# Interface mutations in an antibody Fv designed against UPF0235 protein E6K71_10640

The starting design was an antibody Fv modelled against the bacterial UPF0235 protein E6K71_10640. All structures and outcomes here are computational predictions, untested by experiment.

Target: MRLKLRVTPKSRADEIVGMREDGALHVRVSAAPESGKANDAVIRLLRQVLGLPGSAVRLKAGASSRDKWVELDGIDAAELTRRLGTDRT

Starting design: VH: QVQLQQPGAELVKPGASVRLSCKASGYTFEDYAIYWVRQRPGQGLQSIGGINAEFLLANFNERFKTKATLTVDKSSSIAYLQLNSLTSEDSAVYYCTRTLGYDPDTKDYYWGQGTLVTVSA VL: DIQMTQTTSSLSASLGDRVTISCRASQDIDDELNWYQQKPDGTVKLLIYYANNLQSGVSSRFSGSGSGTDYSLTIKNLEQEDIATYFCQQLYQTSSTFGGGTKLEIK

Predicted complex (target, then binder):
């Protein structure tokens, strides 16, 4: 399944901020944007929050953009919604 | 051709609820969120909230957290805004809009023509 | 919530003029700002996204600038079709807010 992201690099911490009104999941990472460090931090954070193995979260578009999307394996939309709900963080 | 179809008007009584529809066509409904904005007579735009059509996860402006509910029907490609406990201050034009999709290069926002909600005894 | 302030509510200018519409955020919004045009018939169109990116199909007479808390929309060579109200919107928070709008009229 697919997940649209808006990524803010160079933040104070790695965190899922929440679903934006534009439909992207807002993610903050402390890593700098260069050399793929922010991308790695985003992938790592999503793995941890969603309880997925490393190969189950893949960046599919927007490697050099704050607007990205990832592919997720081994999770359905209902489970994703439950794990991303406001009560979970 | 992308279209967001909204009813032209709704007349409702104070204290009642209303459910506004936004029928989407011309694109893959799940690829985009639907975002709702209101405009009271002679005033500017006021954000209500948006819903991610794929995950059914809604985000609301704080003012509307208890006033509004957002849902979608994926099979018919319809987004719904329900407004509760209506007062005359809820009389406005209500727009639905389609936001950015999954493609980083897709930047087109589309707006419905709006539904005029009139709250009158 | 982040407040978006457009201090000029109405602006009058002549055809061919260059006008600048200002928008101020109550905190740094990291260029997460869109500009919209609302025509008198109520139709709304995106002009600028993320502070300074021109939307596809929008005239290059429009440009956006600014950063941090202070943002501007510039319209060069004003045309009759530019009669509209212009709104800024912050997208930095998960819940967005709009400025109060600036109504542009042609003398």
């Amino acid at each position: 399944m697919r997940l649209k992201l808006r990524v803010t690099p160079k933040s104070r911490a790695d965190e899922i901020v929440g679903m934006r009104e534009d439909g992207a999941l807002h993610v903050r990472v402390s890593a700098a944007p260069e050399s793929g460090k922010a991308n790695d931090a985003v992938i790592r954070l999503l793995r941890q929050v969603l309880g997925l193995p490393g190969s189950a979260v893949r960046l599919k578009a927007g490697a050099s953009s704050r607007d990205k999307w990832v592919e997720l394996d081994g999770i359905d939309a209902a489970e994703l919604t439950r794990r991303l709900g406001t009560d979970r963080t | 051709q992308v279209q967001l179809q909204q009813p032209g008007a709704e007349l409702v009584k104070p204290g009642a609820s209303v459910r506004l529809s936004c029928k989407a066509s011309g694109y893959t409904f799940e690829d985009y969120a639907i975002y709702w904005v209101r405009q009271r007579p002679g005033q500017g735009l006021q954000s209500i909230g948006g819903i991610n059509a794929e995950f059914l996860l809604a985000n609301f402006n704080e003012r509307f957290k208890t006033k509004a509910t957002l849902t979608v029907d994926k099979s018919s490609s319809i987004a719904y805004l329900q407004l509760n406990s209506l007062t005359s201050e809820d009389s406005a034009v209500y727009y639905c809009t389609r936001t950015l999709g999954y493609d980083p290069d897709t930047k087109d926002y589309y707006w419905g023509q709006g539904t005029l909600v009139t709250v009158s005894a | 919530d982040i407040q978006m302030t457009q201090t000029t509510s109405s602006l009058s200018a002549s055809l061919g003029d260059r006008v600048t519409i200002s928008c101020r955020a109550s905190q740094d919004i990291d260029d997460e700002l869109n500009w919209y045009q609302q025509k008198p018939d109520g139709t709304v169109k995106l002009l600028i996204y993320y502070a300074n990116n021109l939307q596809s199909g929008v005239s290059s007479r429009f440009s956006g600038s600014g950063s941090g808390t202070d943002y501007s929309l510039t319209i060069k060579n004003l045309e009759q079709e530019d009669i509209a109200t212009y709104f800024c919107q912050q997208l930095y928070q998960t819940s967005s807010t709009f400025g109060g709008g600036t109504k542009l009229e042609i003398k």

Numbering is sequential along each chain; residues without a VH or VL label belong to the target. Both antibody chains gripped the loop carrying Glu21 and Asp22. CDR-H2 covered a hydrophobic patch around Met19 and Leu80, CDR-H3 lay across the strands bearing Lys4 and Trp69, and CDR-L1 carboxylates paired with Arg6, Arg20 and Arg66. Each mutant was compared with the parent sequence, the best design up to that point.

## The hydrophobic patch and the arginines

The first mutant changed VH phenylalanine 55 to arginine, VH tyrosine 102 to tryptophan and VL tyrosine 50 to isoleucine. The original rings contacted the hydrophobic patch, Arg2/Lys4/Trp69 and Arg6/Asp67, respectively. With these mutations, binding was likely to be poorer. No reliable pose emerged; placing a charge in the patch may have contributed.

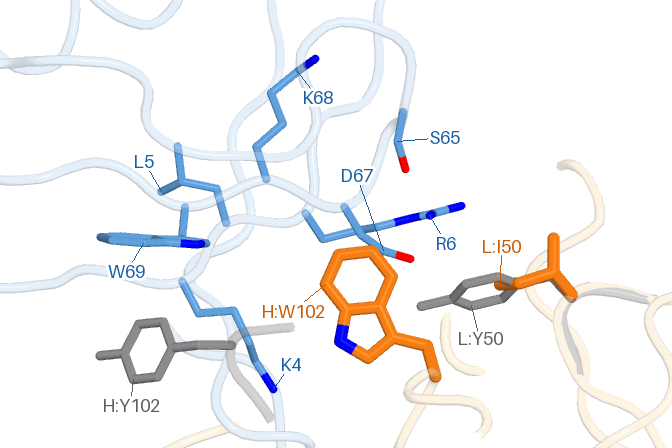
VH tyrosine 102 to tryptophan and VL tyrosine 50 to isoleucine are overlaid on the parent pose near Lys4, Arg6 and Trp69 (old side chains gray, new orange, target blue). Throughout, dashed lines are the polar contacts of just the one model drawn; the discussion ignores those that don't recur across predictions.

VH asparagine 59 to tyrosine was combined with VL glutamate 32 to lysine and tyrosine 50 to arginine. The asparagine had hydrogen-bonded to the Met19 backbone, the glutamate paired with Arg6 and Arg20, and the tyrosine contacted Arg6 and Asp67. This mutant looked like a far worse binder in the model. Its placement was uncertain, plausibly because two new positive charges faced arginines.

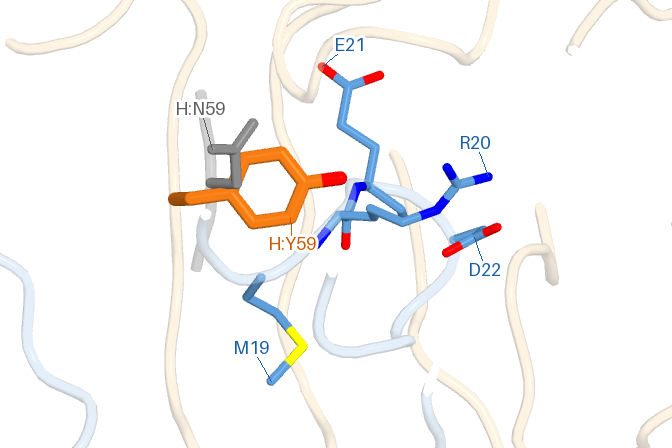
VH asparagine 59 to tyrosine is overlaid on the parent pose beside Met19 and Glu21.

Another mutant carried VH phenylalanine 55 to leucine, in the patch; VH glycine 101 to isoleucine, where glycine grazed Lys4; and VL glutamate 32 to aspartate, opposite Arg6 and Arg20. It showed better predicted binding and became the parent sequence. Leucine packed against helical Ala77 and Leu80, isoleucine reached Trp69, and aspartate kept the Arg6 salt bridge. The added nonpolar contact possibly helped.

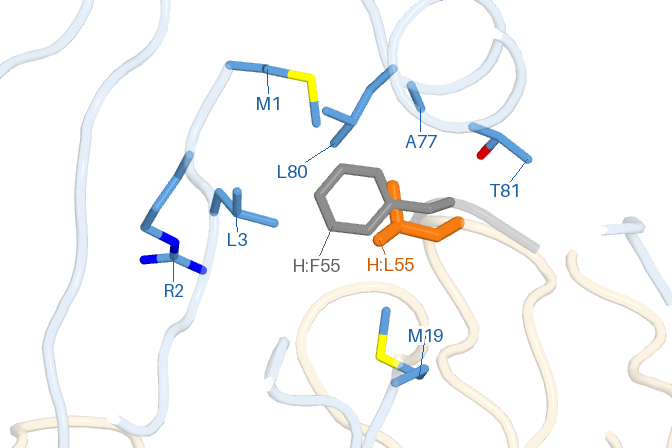
VH phenylalanine 55 to leucine is shown with Met19, Ala77 and Leu80.

## The Glu21 loop and the Trp69 face

VH alanine 33 to serine, beside Asp22, accompanied VH aspartate 105 to glycine, which replaced a residue without steady contacts, and VL glutamine 93 to isoleucine, where the backbone bonded to Arg20. Together they were predicted to loosen binding. Serine hydrogen-bonded to the Asp22 backbone, but perhaps could not offset the Arg20 bond, which disappeared.

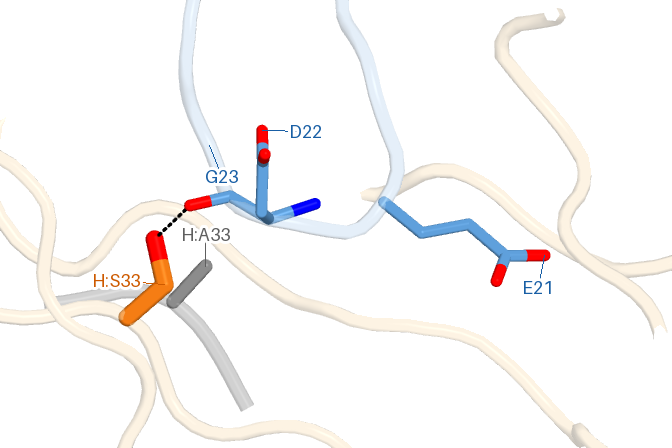
VH alanine 33 to serine is shown with Glu21, Asp22 and Gly23.

VH isoleucine 51 to threonine and isoleucine 101 to leucine were joined by VL aspartate 32 to serine. The replaced residues had brushed Glu21, packed against Trp69 and paired with Arg6, respectively. Modelled binding was severely compromised, with no dependable pose. Removing the charge opposite Arg6 was one plausible cause.

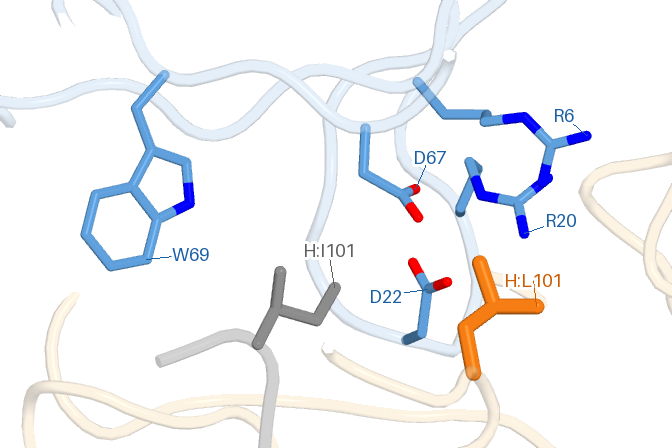
VH isoleucine 101 to leucine is overlaid on the parent pose near Asp67 and Trp69.

Three VH mutations followed: leucine 56 to aspartate, tyrosine 102 to alanine and threonine 106 to serine. The leucine had skimmed the target's C-terminus and the tyrosine Trp69; the threonine had no steady partner. They produced essentially unaltered predicted binding, and the parent sequence was kept. Only the alanine made steady contacts, with Lys4 and Asp67, suggesting the ring was dispensable.

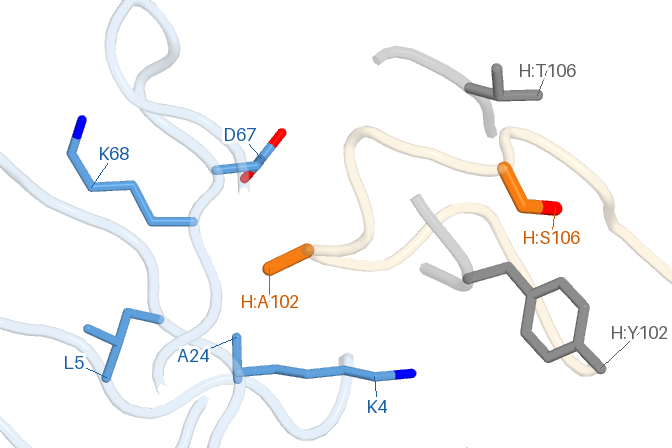
VH tyrosine 102 to alanine and threonine 106 to serine are shown in the mutant pose near Lys4 and Asp67.

VH asparagine 52 to valine and isoleucine 101 to tyrosine came with VL tyrosine 50 to lysine. These sites had bonded to the Gly23 backbone, packed against Trp69 and contacted Arg66/Asp67, respectively. Binding was likely to be much poorer. The pose was unresolved, though valine could not have kept asparagine's side-chain hydrogen bond.

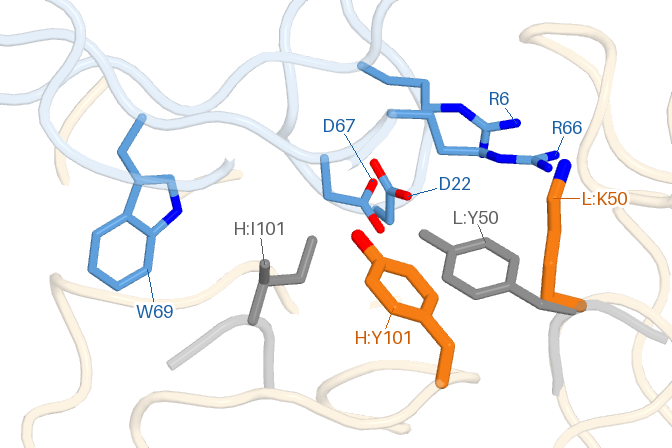
VH isoleucine 101 to tyrosine and VL tyrosine 50 to lysine are overlaid on the parent pose near Arg66, Asp67 and Trp69.

VH alanine 33 to leucine and threonine 99 to methionine altered two residues resting on Asp22, while VL aspartate 30 to arginine altered one whose backbone bonded to Arg66. The mutant looked like a far weaker binder computationally and could not be placed reliably. Crowding at Asp22 or repulsion from Arg66 might explain this.

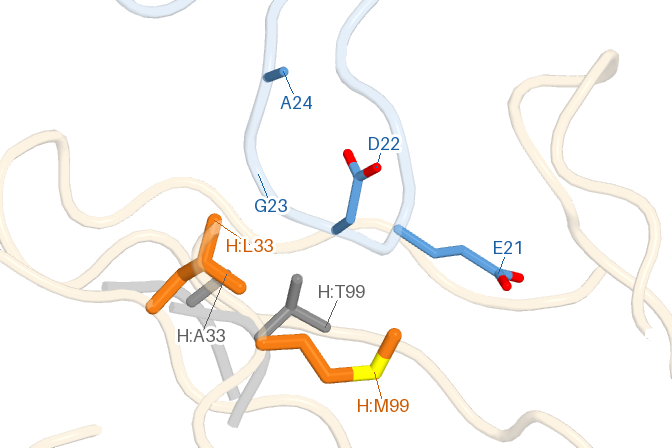
VH alanine 33 to leucine and threonine 99 to methionine are shown around Asp22.

VH threonine 99 to isoleucine, against Asp22, was combined with VH tyrosine 102 to valine, at the edge of Trp69, and VL leucine 91 to serine, where the backbone bonded to Arg20. This mutant showed better modelled binding and became the parent sequence. Isoleucine stayed against Asp22 and valine met Arg2. Serine added a side-chain bond to Arg20 and a backbone bond to Arg6, probably suiting these polar surroundings better than leucine.

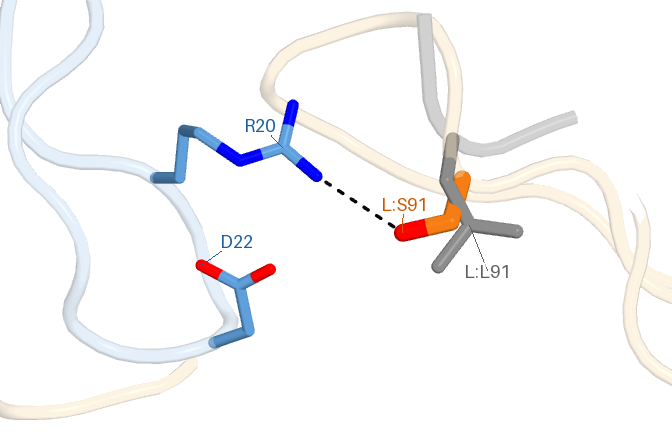
VL leucine 91 to serine is shown with Arg20 and Asp22.

VH glycine 50 to arginine and glutamate 54 to leucine accompanied VL aspartate 32 to alanine. Glycine had lightly touched Glu21, glutamate had grazed Met1, Arg2 and Ala77, and aspartate had paired with Arg6. The mutations were predicted to loosen binding greatly, leaving no trustworthy pose. Alanine could not form the salt bridge, and arginine may have lacked room.

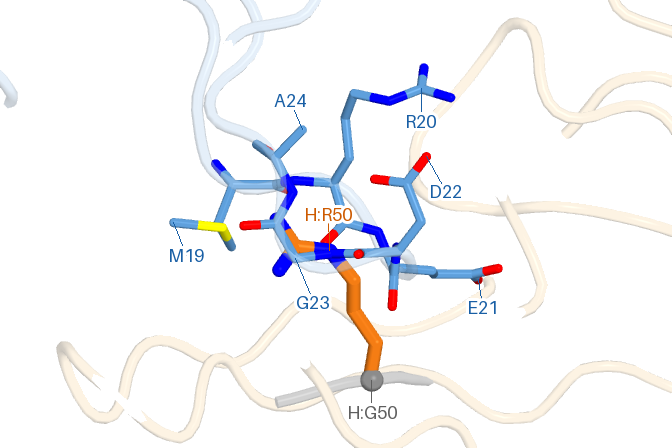
VH glycine 50 to arginine is overlaid on the parent pose beside Glu21 and Asp22.

VH alanine 33 to isoleucine and VL aspartate 31 to leucine replaced marginal contacts with Asp22/Gly23 and Arg66, respectively; VH asparagine 59 to aspartate replaced the partner of the Met19 backbone. Expected binding was badly compromised. The pose was uncertain, but aspartate lacks asparagine's hydrogen-bond donor and could have repelled Glu21.

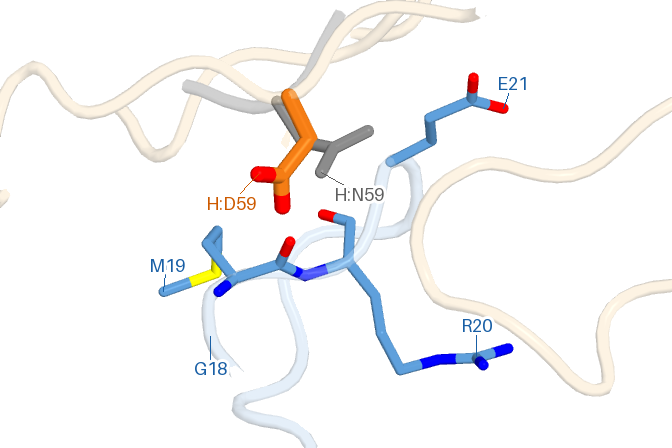
VH asparagine 59 to aspartate is overlaid on the parent pose near Met19 and Glu21.

## The Arg66 region and CDR-H3

In VL, aspartate 30 to glutamate, tyrosine 50 to leucine and serine 95 to methionine altered partners of Arg66, Arg66/Asp67 and Glu21, respectively. The result was weaker predicted binding. All three still touched the target, but the Arg66 salt bridge and their hydrogen bonds to Asp67 and Glu21 vanished, suggesting that packing could not replace polar pairing.

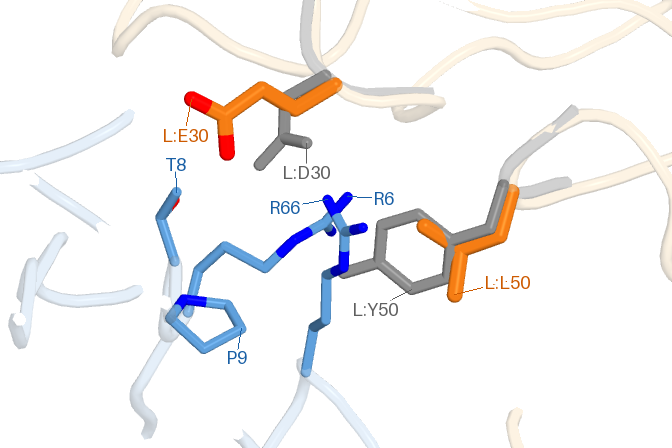
VL tyrosine 50 to leucine and aspartate 30 to glutamate are shown in the mutant pose near Arg6 and Arg66.

VH asparagine 52 to glutamine and proline 104 to lysine came with VL aspartate 32 to glutamate. Asparagine had bonded to Gly23, proline had packed against Ala61, Asp67, Lys68 and Trp69, and aspartate had paired with Arg6. Binding was likely to be far poorer. Glutamine lost the hydrogen bond and lysine found no steady contact, apparently outweighing glutamate's extra salt bridge to Arg66.

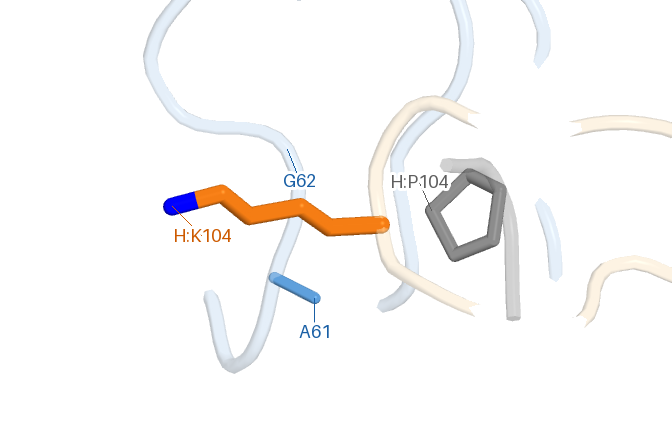
VH proline 104 to lysine is shown in the mutant pose near Ala61 and Gly62.

VL aspartate 32 to glutamate, opposite Arg6, was also combined with VH leucine 55 to valine, against Ala77 and Leu80, and VH proline 104 to alanine, against Ala61 and Trp69. This looked like a worse binder in the model. Glutamate added an Arg20 salt bridge, but valine shifted from Ala77 toward Met1 and Leu3, and alanine lost Trp69. The smaller side chains perhaps fitted less snugly.

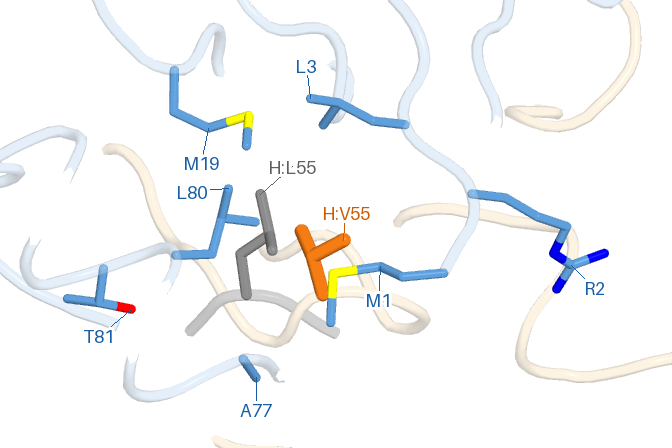
VH leucine 55 to valine is shown with Met1, Leu3, Ala77 and Leu80.

The same VL aspartate 32 to glutamate mutation accompanied VH tyrosine 35 to tryptophan, against Glu21, and VH proline 104 to leucine, on the Trp69 face. Predicted binding was about unchanged, so the parent sequence stayed. Tryptophan hydrogen-bonded to Glu21, glutamate retained Arg6, and leucine kept proline's contacts while adding Lys4. Two bonds lost by VL Ser91 may have cancelled these gains.

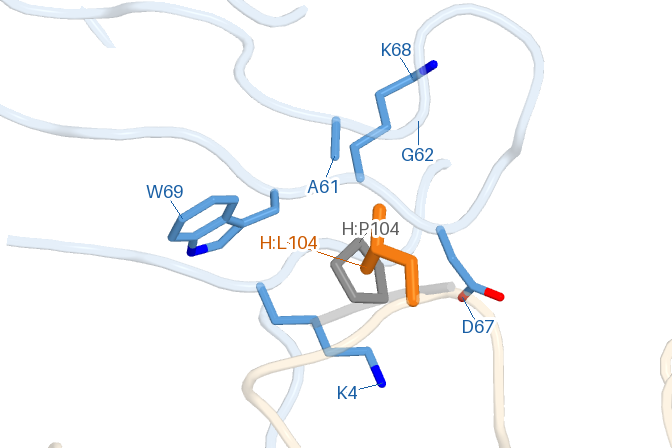
VH proline 104 to leucine is shown with Lys4, Ala61 and Trp69.

In VH, glutamate 30 to threonine, leucine 100 to glycine and aspartate 103 to serine were introduced together. Only the leucine had a steady contact, a backbone bond to Lys4. The mutations were predicted to tighten binding and entered the parent sequence. The new residues scarcely touched the target, although the VH Asp31 backbone bonded to Lys4 and VH Ala33 regained Asp22. The contacts did not clearly explain the gain.

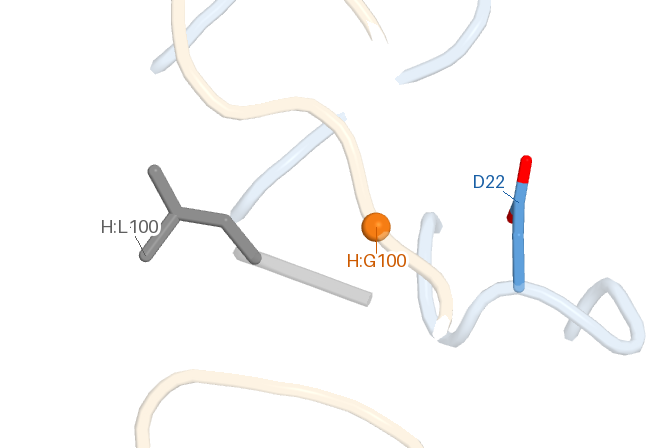
VH leucine 100 to glycine is shown near Asp22.

VH tyrosine 32 to asparagine, glycine 50 to arginine and valine 102 to phenylalanine replaced residues that only brushed Lys4, Glu21 and Trp69, respectively. Modelled binding was strongly compromised, with no credible pose. Either enlarged side chain could have crowded the interface.

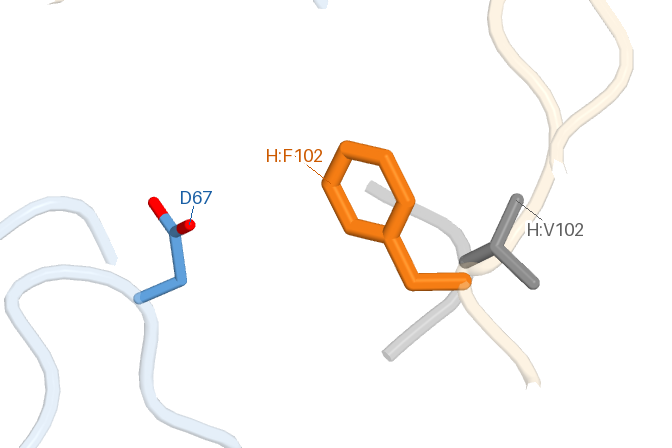
VH valine 102 to phenylalanine is overlaid on the parent pose near Asp67.

VH alanine 33 to serine and aspartate 105 to glycine were revisited with VH lysine 107 to leucine. Alanine rested on Asp22, aspartate now hydrogen-bonded to Ser65 and Asp67, and lysine had no steady partner. They produced much weaker predicted binding. Serine bonded to the Gly23 backbone, but glycine made no steady contact and two VL bonds to Arg20 disappeared, losses that probably dominated.

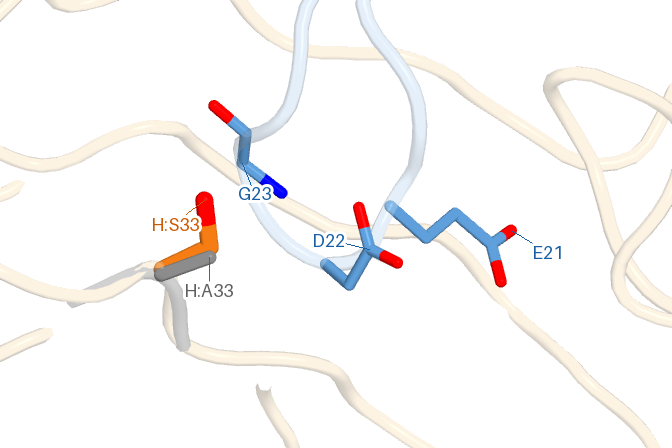
VH alanine 33 to serine is shown beside Asp22 and Gly23.

## The complete interface

The best design had a confidently modelled interface and far better predicted binding than the start. It carried VH Thr30, Leu55, Ile99, Gly100, Ile101, Val102 and Ser103, with VL Asp32 and Ser91.

Final design: VH: QVQLQQPGAELVKPGASVRLSCKASGYTFTDYAIYWVRQRPGQGLQSIGGINAELLLANFNERFKTKATLTVDKSSSIAYLQLNSLTSEDSAVYYCTRIGIVSPDTKDYYWGQGTLVTVSA VL: DIQMTQTTSSLSASLGDRVTISCRASQDIDDDLNWYQQKPDGTVKLLIYYANNLQSGVSSRFSGSGSGTDYSLTIKNLEQEDIATYFCQQSYQTSSTFGGGTKLEIK

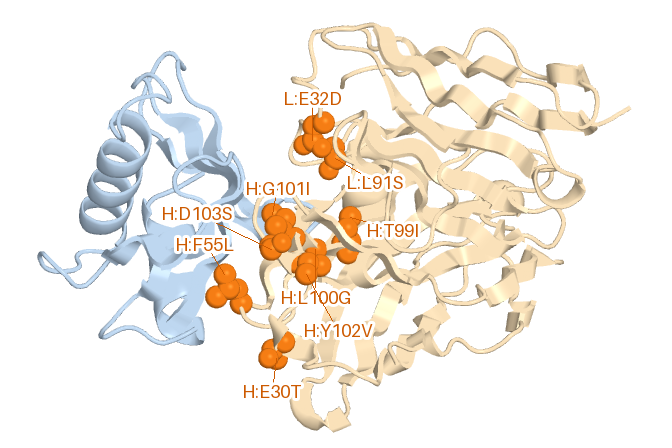
The final complex is shown with the target pale blue, the binder pale orange and side chains differing from the start as orange spheres.

Because mutations came in groups, individual preferences remain inferences. The predictions favored hydrogen-bonding partners along Met19–Gly23: VH Ser47, Asn52 and Asn59, and VL Ser91 and Ser96, supported by the CDR-L3 backbone. They favored nonpolar side chains against the helix and Trp69 face: leucine at VH 55, isoleucine at VH 101, and proline or possibly leucine at VH 104. The basic surface suited a carboxylate at VL 32, opposite Arg6, and tyrosine at VL 50, against Arg66 and Asp67.

The predictions argued against positive charges facing these arginines, removing the VL 32 carboxylate, enlarging VH Ala33 or Gly50 beside the Glu21 loop, introducing tryptophan or phenylalanine at VH 102, and replacing either CDR-H2 asparagine.